The target was a bacterial PemK/MazF family toxin from a type II toxin-antitoxin system.

Target sequence: MNKFKHGDIVLVRFPFTDLKSSKLRPALVISSRGEDLIVVGIFSRIPDEIKDTWVVISEEIQDFSKTGLKKTSITKTEKIATIRHTIVSRKLGKLPSNLLDQVNQALKRALELR

Starting nanobody (VHH) binder, numbered sequentially along the chain: QLQLVESGGGLVQAGGSMRLSCAASGFTLGLWTGWHRQAPGKQRELVAKIVSGKTYYDDSVKGRFTISRDNTKNTVYLQMNSLKVEDTAVYYCAAFLQSLSRNGMYWGQGTQVTVSS

Modelled complex:
């Protein structure tokens, strides 16, 4: 039974960019669709320049511990995947609603939606 | 009007010091702010950044440059000590604005730093 929902942060074995399929990575659940999840990648490397499709998840925010992340991270909304919910290793936590609202806006930019 | 305005650049002798300032107007400096530089004929490169209260430096400036910010003045600084001729470049202030209405990198116009031997 797929129990994951919008805003959940989950740990998955999925190669968003670097194609290292054996590595567990955090991902943000955008949508739960039957047996599938639409997710975006969460990355801990901080690039020299930040894109307008990215949202920084700062370890200084009030509810950072509720994310289950270990340090400041970036959700990159153009790094989208559809995965079977059964490949989720575990739920790490949830993204605070104010950041989730910002992710929703960044997704519109990444998908070129109005 | 959203702006980043650099000041403090100019001519300095090798071994000298200089402090660059960058004031943000029209928005509050957020989680990410930094300095980049571009030397003639080279690509723009990161010098230093502050991300969520942590500072990061390019190896070429580590130990000589210090990035800091003053949130009450909405300003980010670059203190440059022990300057070398190879530090000669245009220095750009950068900030990432993260809000519901505006999300993107903002850049200053640049300030020239020239280090003479």

All structures and binding outcomes here were predicted by computation, and none was measured.

The first mutant was p.Lys49Ala/p.Ser52Asn/p.Leu100Asn. In the binder's CDR2, Lys49 had hydrogen-bonded to the backbone of target Ile46 and Pro47 and formed a salt bridge with Asp48. Binder Ser52 had hydrogen-bonded to target Ser58 and Thr72, and in CDR3, Leu100 had rested against target Asp101 and Gln102. The changes were predicted to weaken binding greatly. No reliable bound arrangement emerged, so the cause could not be traced. The starting design remained the parent sequence.

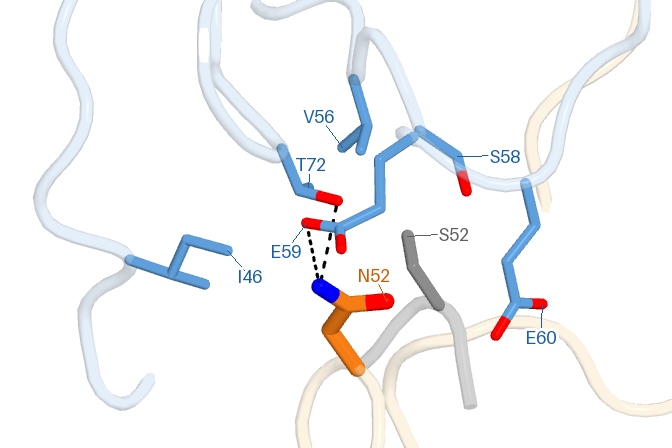
The binder's p.Ser52Asn change near target Ser58, Glu60 and Thr72, with the old side chain gray, the new one orange and target residues blue. Dashes in these pictures mark polar contacts in a single prediction; the text follows the consensus of the predictions, so the two can differ.

The change p.Phe96Gln replaced a CDR3 ring that had lain against target Ile50, Lys51 and Val56. With it, the binder was predicted to bind the target less readily. Gln96 kept only target Ile50, and binder Asn103 lost its hydrogen bond to the backbone of target Asp52. A polar amide probably covered this largely hydrophobic patch less well than a phenyl ring.

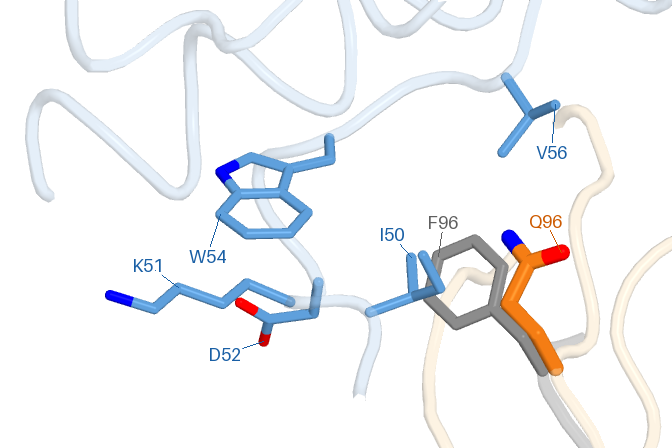
The binder's p.Phe96Gln change beside target Ile50, Lys51 and Val56.

Next came p.Trp32Tyr/p.Ser52Met/p.Phe96Arg. The binder's Trp32, in CDR1, had shared target Ile50 with Phe96, while its Ser52 had bonded to target Ser58 and Thr72. This variant lost a great deal of predicted affinity. It could not be placed on the target with confidence. A charge on the hydrophobic patch and extra bulk at binder position 52 were both plausible causes.

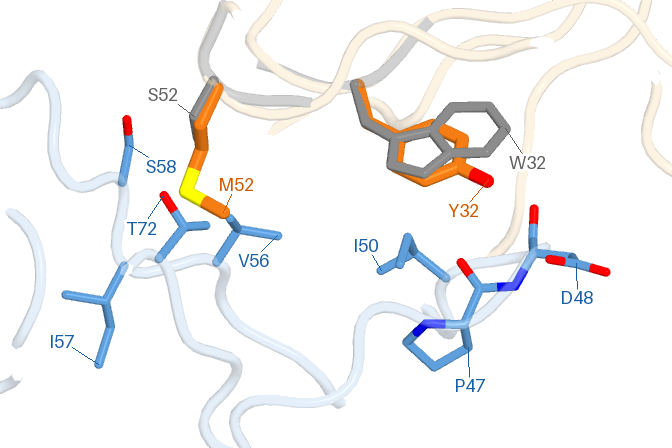
The p.Ser52Met and p.Trp32Tyr changes laid onto the parent's pose, near target Ile50, Ser58 and Thr72.

In p.Gly53Ser, the CDR2 glycine being replaced had only grazed target Glu60. The change improved predicted binding, and this mutant became the parent sequence. The new hydroxyl hydrogen-bonded to Glu60, a likely source of the gain, since carboxylates are good acceptors. Binder Trp32 also gained contact with target Asp48 and a bond to the Pro47 backbone, although binder Ser52 let go of target Thr72.

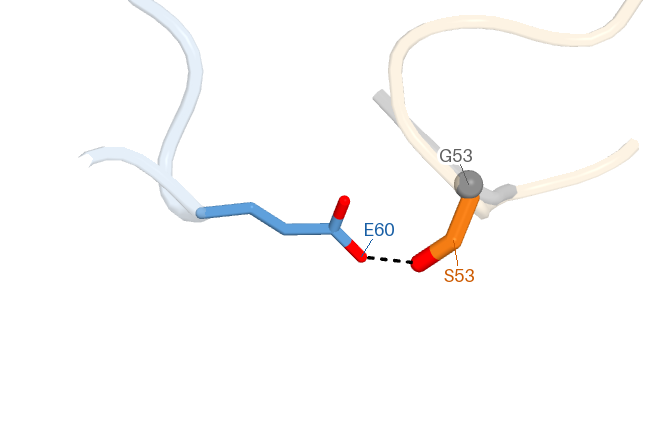
The binder's p.Gly53Ser change beside target Glu60.

The change p.Asn103Ser shortened a CDR3 residue that had hydrogen-bonded to the backbone of target Asp52 and Trp54 and leaned on Asp52 and Arg109. The binder was now expected to bind more readily, and the change was carried forward. Ser103 only brushed target Asp52 and Arg109, while binder Gln98 settled against target Gln102. The contacts did not readily explain a gain that came with lost hydrogen bonds, though the smaller residue may have let the loop sit more comfortably.

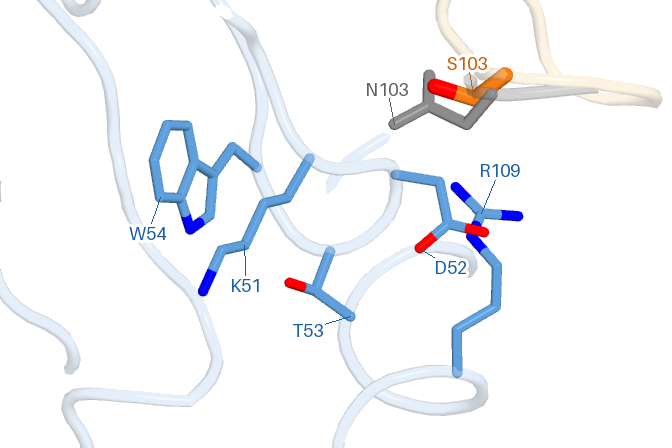
The binder's p.Asn103Ser change near target Asp52, Trp54 and Arg109.

The mutant p.Trp32Tyr/p.Leu100Pro/p.Ser103Asn altered CDR1 and CDR3. Binder Trp32 had bonded to the target's Pro47 backbone and touched Asp48 and Ile50, binder Leu100 had met target Asp101 and Gln102, and binder Ser103 had made only glancing contact. The variant lost predicted affinity. Tyr32 bonded to the backbone of target Asp48 instead, Pro100 made no lasting contact, and Asn103 lay against target Arg109. Undoing the favorable serine probably contributed, though its share was not isolated.

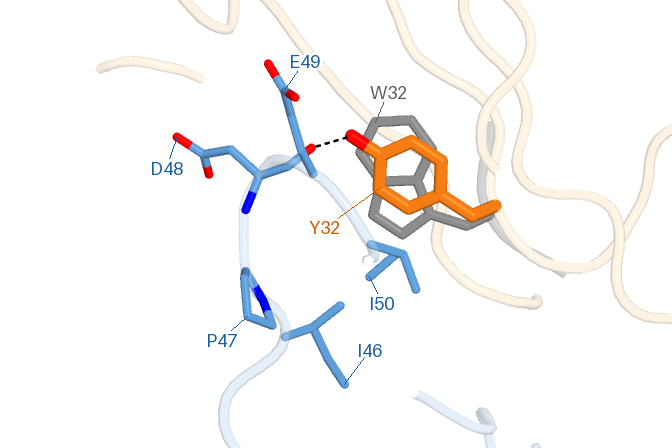
The binder's p.Trp32Tyr change beside target Pro47, Asp48 and Ile50.

In p.Leu31Ile/p.Ser53Phe/p.Leu100Met, each CDR received a change. Leu31 had skimmed target Val56 and Ser58, Ser53 had bonded to target Glu60, and Leu100 had rested on target Asp101 and Gln102. Together the changes weakened modelled binding. Ile31 sat more closely against its partners and Met100 reached target Gln105 as well, but Phe53 touched target Glu60 without a hydrogen bond. Offering a ring to a carboxylate may have cost more than the extra packing returned.

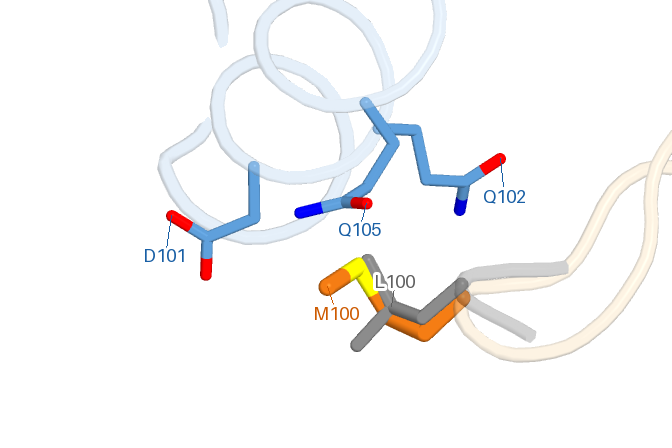
The binder's p.Leu100Met change beside target Asp101, Gln102 and Gln105.

The combination p.Lys49Leu/p.Phe96Asn/p.Leu100Thr replaced the lysine that had gripped target Ile46 to Asp48, the ring over target Ile50, Lys51 and Val56, and the leucine on the target helix. So altered, the binder was predicted to bind less readily. Leu49 lost the salt bridge and backbone bonds, and Asn96 retained only target Ile50, whereas Thr100 kept the leucine's partners. The losses at binder positions 49 and 96 therefore seemed the likelier causes.

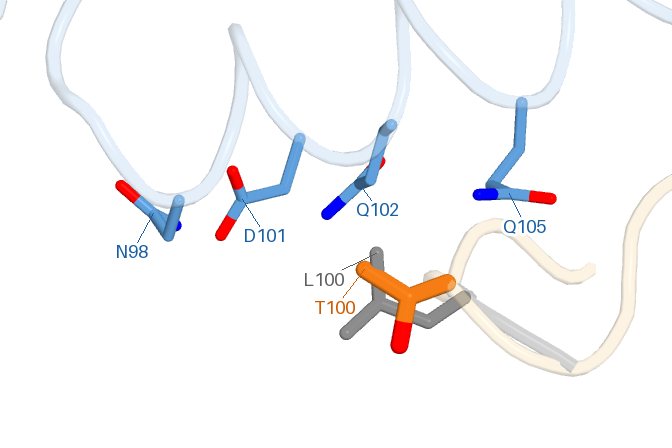
The binder's p.Leu100Thr change near target Asn98, Asp101, Gln102 and Gln105.

The changes p.Leu100Pro/p.Ser101Asp/p.Ser103Asn all fell in CDR3. Binder Leu100 had contacted target Asp101 and Gln102, binder Ser101 had lacked a stable partner, and Ser103 had brushed target Asp52 and Arg109. This variant's computed affinity fell. Pro100 only skimmed the helix, and the binder's new Asp101 found no partner. Asn103 recovered its backbone bonds, but binder Phe96 lost target Lys51. Those bonds again seemed a poor guide to the outcome.

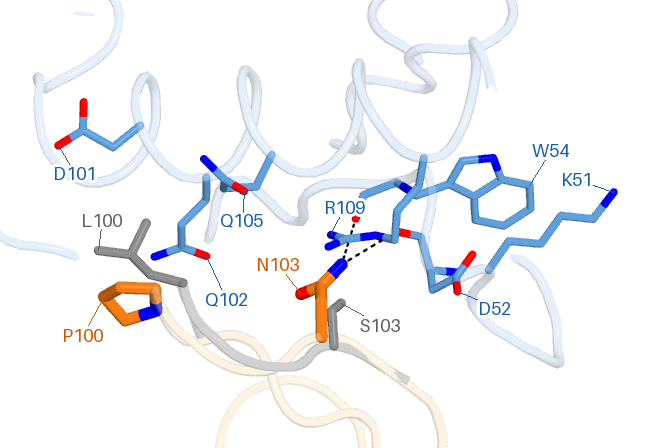
The binder's p.Ser103Asn and p.Leu100Pro changes near target Asp52, Trp54, Gln102 and Arg109.

The mutant p.Trp32Phe/p.Thr33Ser/p.Leu100Val altered CDR1 and CDR3. Trp32 had engaged target Pro47, Asp48 and Ile50, binder Thr33 had made no consistent contact, and Leu100 had lain on the target helix. The changes were predicted to improve binding, and all entered the parent sequence. Phe32 gave up the backbone hydrogen bond but fitted against target Ile46, Asp48 and Ile50. Ser33 still had no partner, and Val100 touched the helix only lightly. A better fit of the ring against the isoleucines was plausible, but no single change could be credited.

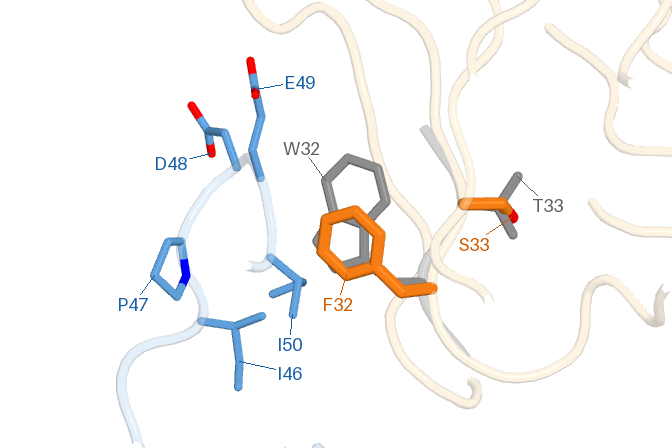
The binder's p.Trp32Phe and p.Thr33Ser changes near target Ile46, Asp48 and Ile50.

Next was p.Ser52Arg/p.Phe96Pro/p.Ser103Ala. Binder Ser52 had bonded to target Ser58 and touched Glu60, binder Phe96 had covered target Ile50, Lys51, Asp52 and Val56, and binder Ser103 had made light contact. The resulting binder was expected to bind far less readily. No dependable complex was obtained. Arginine may have crowded CDR2, and proline both removed the aromatic ring and constrained the backbone.

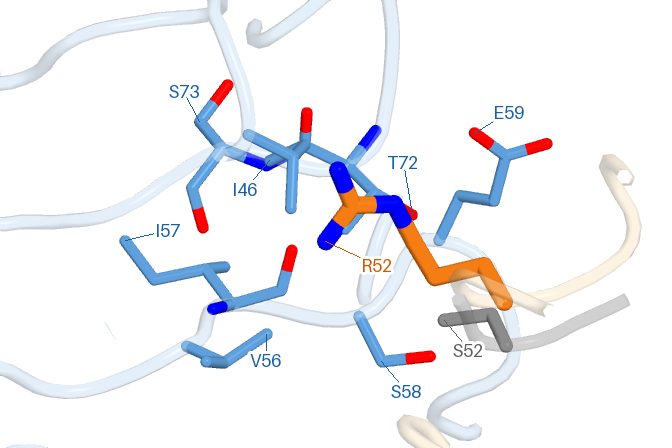
The p.Ser52Arg change laid onto the parent's pose, near target Val56, Ser58 and Thr72.

The change p.Val51Phe enlarged a CDR2 residue that had touched target Ile46. The variant suffered a large loss of predicted affinity. Phe51 reached target Pro47, Ile50, Val56, Thr72 and Ile74 as well, but binder Phe32 lost target Ile46 and binder Phe96 lost target Val56. The new ring apparently competed for space that its neighbors had already used well.

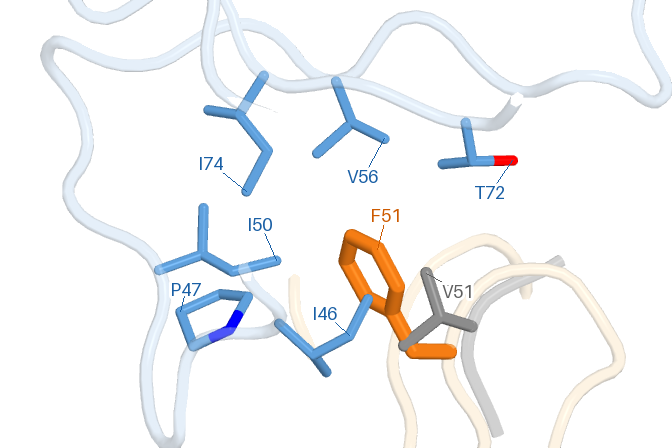
The binder's p.Val51Phe change among target Ile46, Pro47, Ile50, Val56, Thr72 and Ile74.

In p.Lys54Arg/p.Phe96Tyr/p.Gly104Ser, CDR2's Lys54 had grazed target Glu59, CDR3's Gly104 had grazed target Asp52, and binder Phe96 had covered its usual patch. The changes weakened predicted binding. Arg54 lay closer against target Glu59, while Ser104 had no regular contact. Tyr96 hydrogen-bonded to the backbone of target Lys51 but left Asp52 and Val56, suggesting that the hydroxyl drew the ring off part of the patch. The other changes may also have mattered.

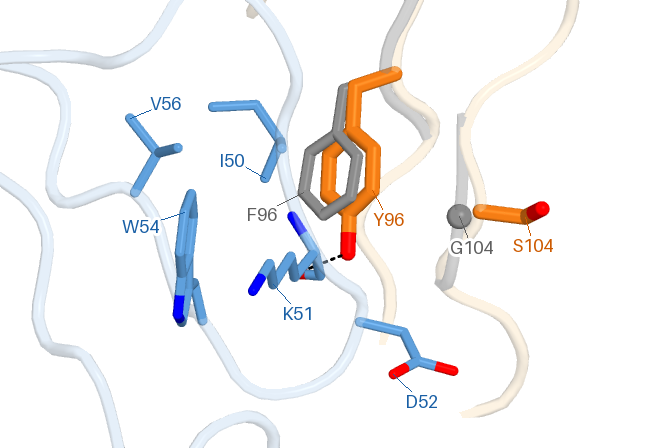
The binder's p.Phe96Tyr and p.Gly104Ser changes near target Ile50, Lys51, Asp52 and Val56.

The change p.Ser103Gly removed a side chain that had brushed target Asp52 and Arg109. Without it, the binder was predicted to bind less readily. Gly103 grazed only target Asp52, and binder Phe96 lost target Lys51, although binder Gln98 and Val100 gained helix contacts. Since serine outranked both asparagine and glycine, a small side chain may have shaped the loop without crowding it or leaving it too flexible.

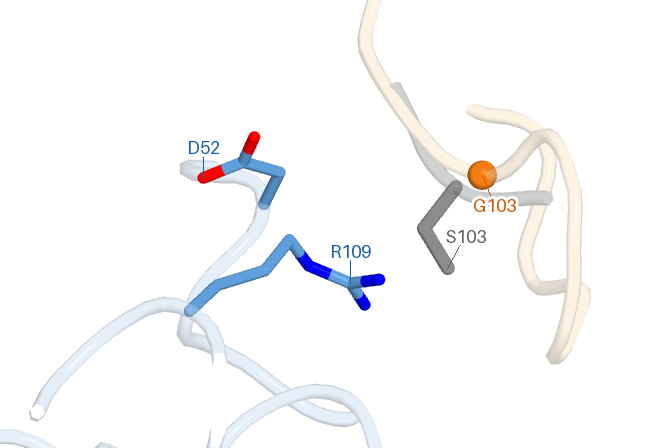
The binder's p.Ser103Gly change near target Asp52 and Arg109.

The mutant p.Ser52Tyr replaced the CDR2 serine that had bonded to target Ser58 and touched Glu60. Its modelled affinity dropped sharply. Tyr52 lay against both residues without the hydrogen bond, and the binder's Phe32 and Phe96 lost target Ile46 and Val56, respectively. The site probably had room only for a small residue, consistent with the mutants that carried asparagine, methionine or arginine there.

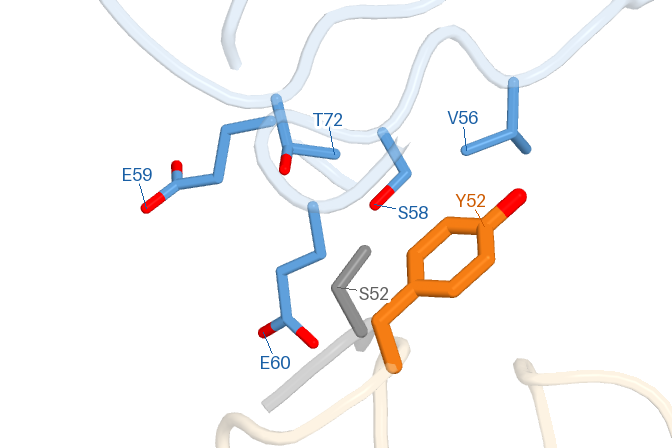
The binder's p.Ser52Tyr change beside target Ser58, Glu60 and Thr72.

In p.Ser53Gly/p.Val100Pro/p.Ser103Asn, binder Ser53 had bonded to target Glu60, while the binder's Val100 and Ser103 had made only light contacts. The changes were predicted to weaken binding severely. Gly53 lost the bond, Pro100 met target Gln102, and binder Asn103 regained its backbone bonds. The binder's Phe32 and Phe96 lost target Ile46 and Lys51, respectively. Reversing two individually favorable changes probably explained much of the decline.

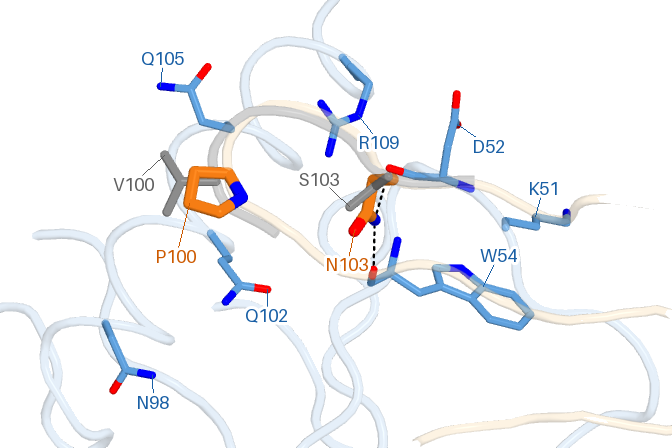
The binder's p.Ser103Asn and p.Val100Pro changes near target Asp52, Trp54, Gln102 and Arg109.

The change p.Ser99Phe affected a CDR3 residue that had just reached target Gln102. Carrying it, the binder was expected to bind less readily. Phe99 made the same faint contact, while binder Gln98 and Met105 gained packing against target Gln102 and Glu49, respectively. These contacts did not explain the loss.

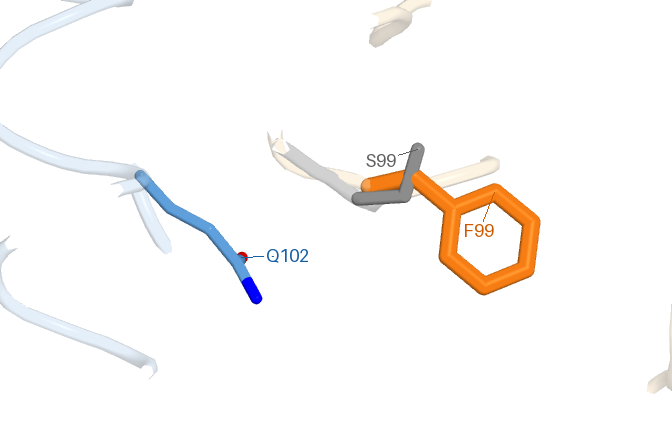
The binder's p.Ser99Phe change near target Gln102.

In p.Leu31Ile/p.Gln98Val/p.Ser99Thr, binder Leu31 had touched target Val56 and binder Ser99 had skimmed target Gln102. CDR3's Gln98 had lain along target Val55 and Val56, hydrogen-bonding to the Val56 backbone and to Gln102. The variant lost much of its predicted affinity. Ile31 added target Ser58 and Thr99 had no stable contact, while Val98 merely rested on target Gln102. The binder's Phe32 and Phe96 also lost contacts. Valine, short and nonpolar, could not bridge the target's strand and helix, the likeliest cause although it was not tested alone.

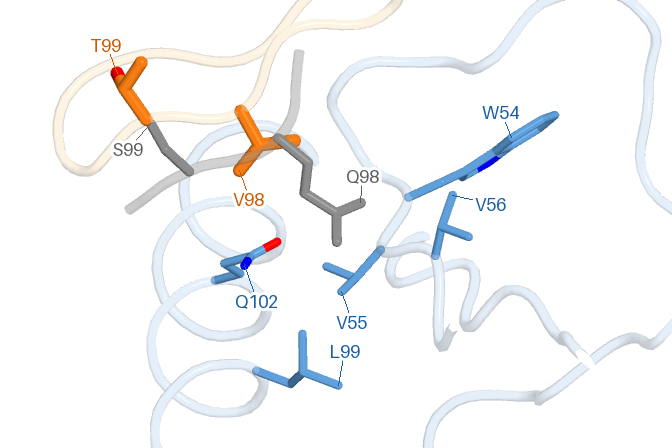
The binder's p.Gln98Val and p.Ser99Thr changes near target Val55, Val56 and Gln102.

The best design in the series was therefore the parent sequence carrying p.Trp32Phe/p.Thr33Ser/p.Gly53Ser/p.Leu100Val/p.Asn103Ser. It ranked far above the start in predicted binding, and its interface was modelled with confidence.

Final sequence: QLQLVESGGGLVQAGGSMRLSCAASGFTLGLFSGWHRQAPGKQRELVAKIVSSKTYYDDSVKGRFTISRDNTKNTVYLQMNSLKVEDTAVYYCAAFLQSVSRSGMYWGQGTQVTVSS

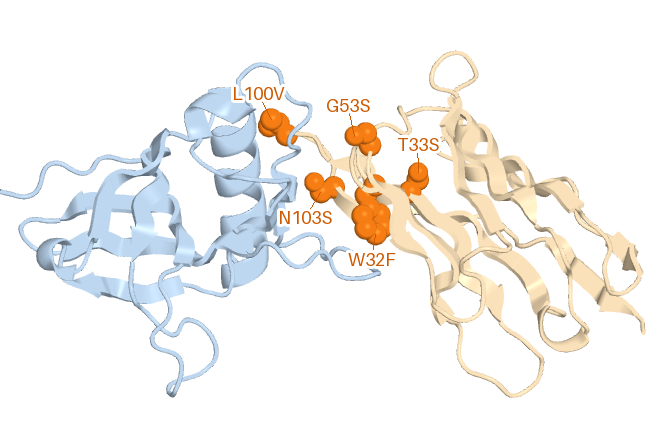
The whole final complex, with the target pale blue, the binder pale orange and side chains differing from the start as orange spheres.

The predictions favored a binder that covered the target's hydrophobic Ile46, Ile50 and Val56 with closely fitting nonpolar side chains: Phe96, Phe32 and a compact Val51, supported by Leu31 and Met105. Polar partners surrounded this core. Binder Lys49 paired with target Asp48 and the nearby backbone, binder Ser52 and Ser53 offered small hydroxyls to target Ser58 and Glu60, and binder Gln98 linked the target's Val56 backbone to Gln102. The framework's Arg44, Leu46 and Trp107 met target Asp48 and Glu49 but were never varied.

Single changes gave the firmest support for the binder's Val51, Ser52, Ser53, Phe96, Ser99 and Ser103, whereas its positions 32, 49, 98 and 100 were judged only in combinations. The predictions argued against bulky residues at binder positions 51, 52 and 99, polar replacements for Phe96, asparagine or glycine at 103, and probably the removal of Lys49 or Gln98. They did not reward extra contacts that came at the expense of the packing of the binder's Phe32 and Phe96.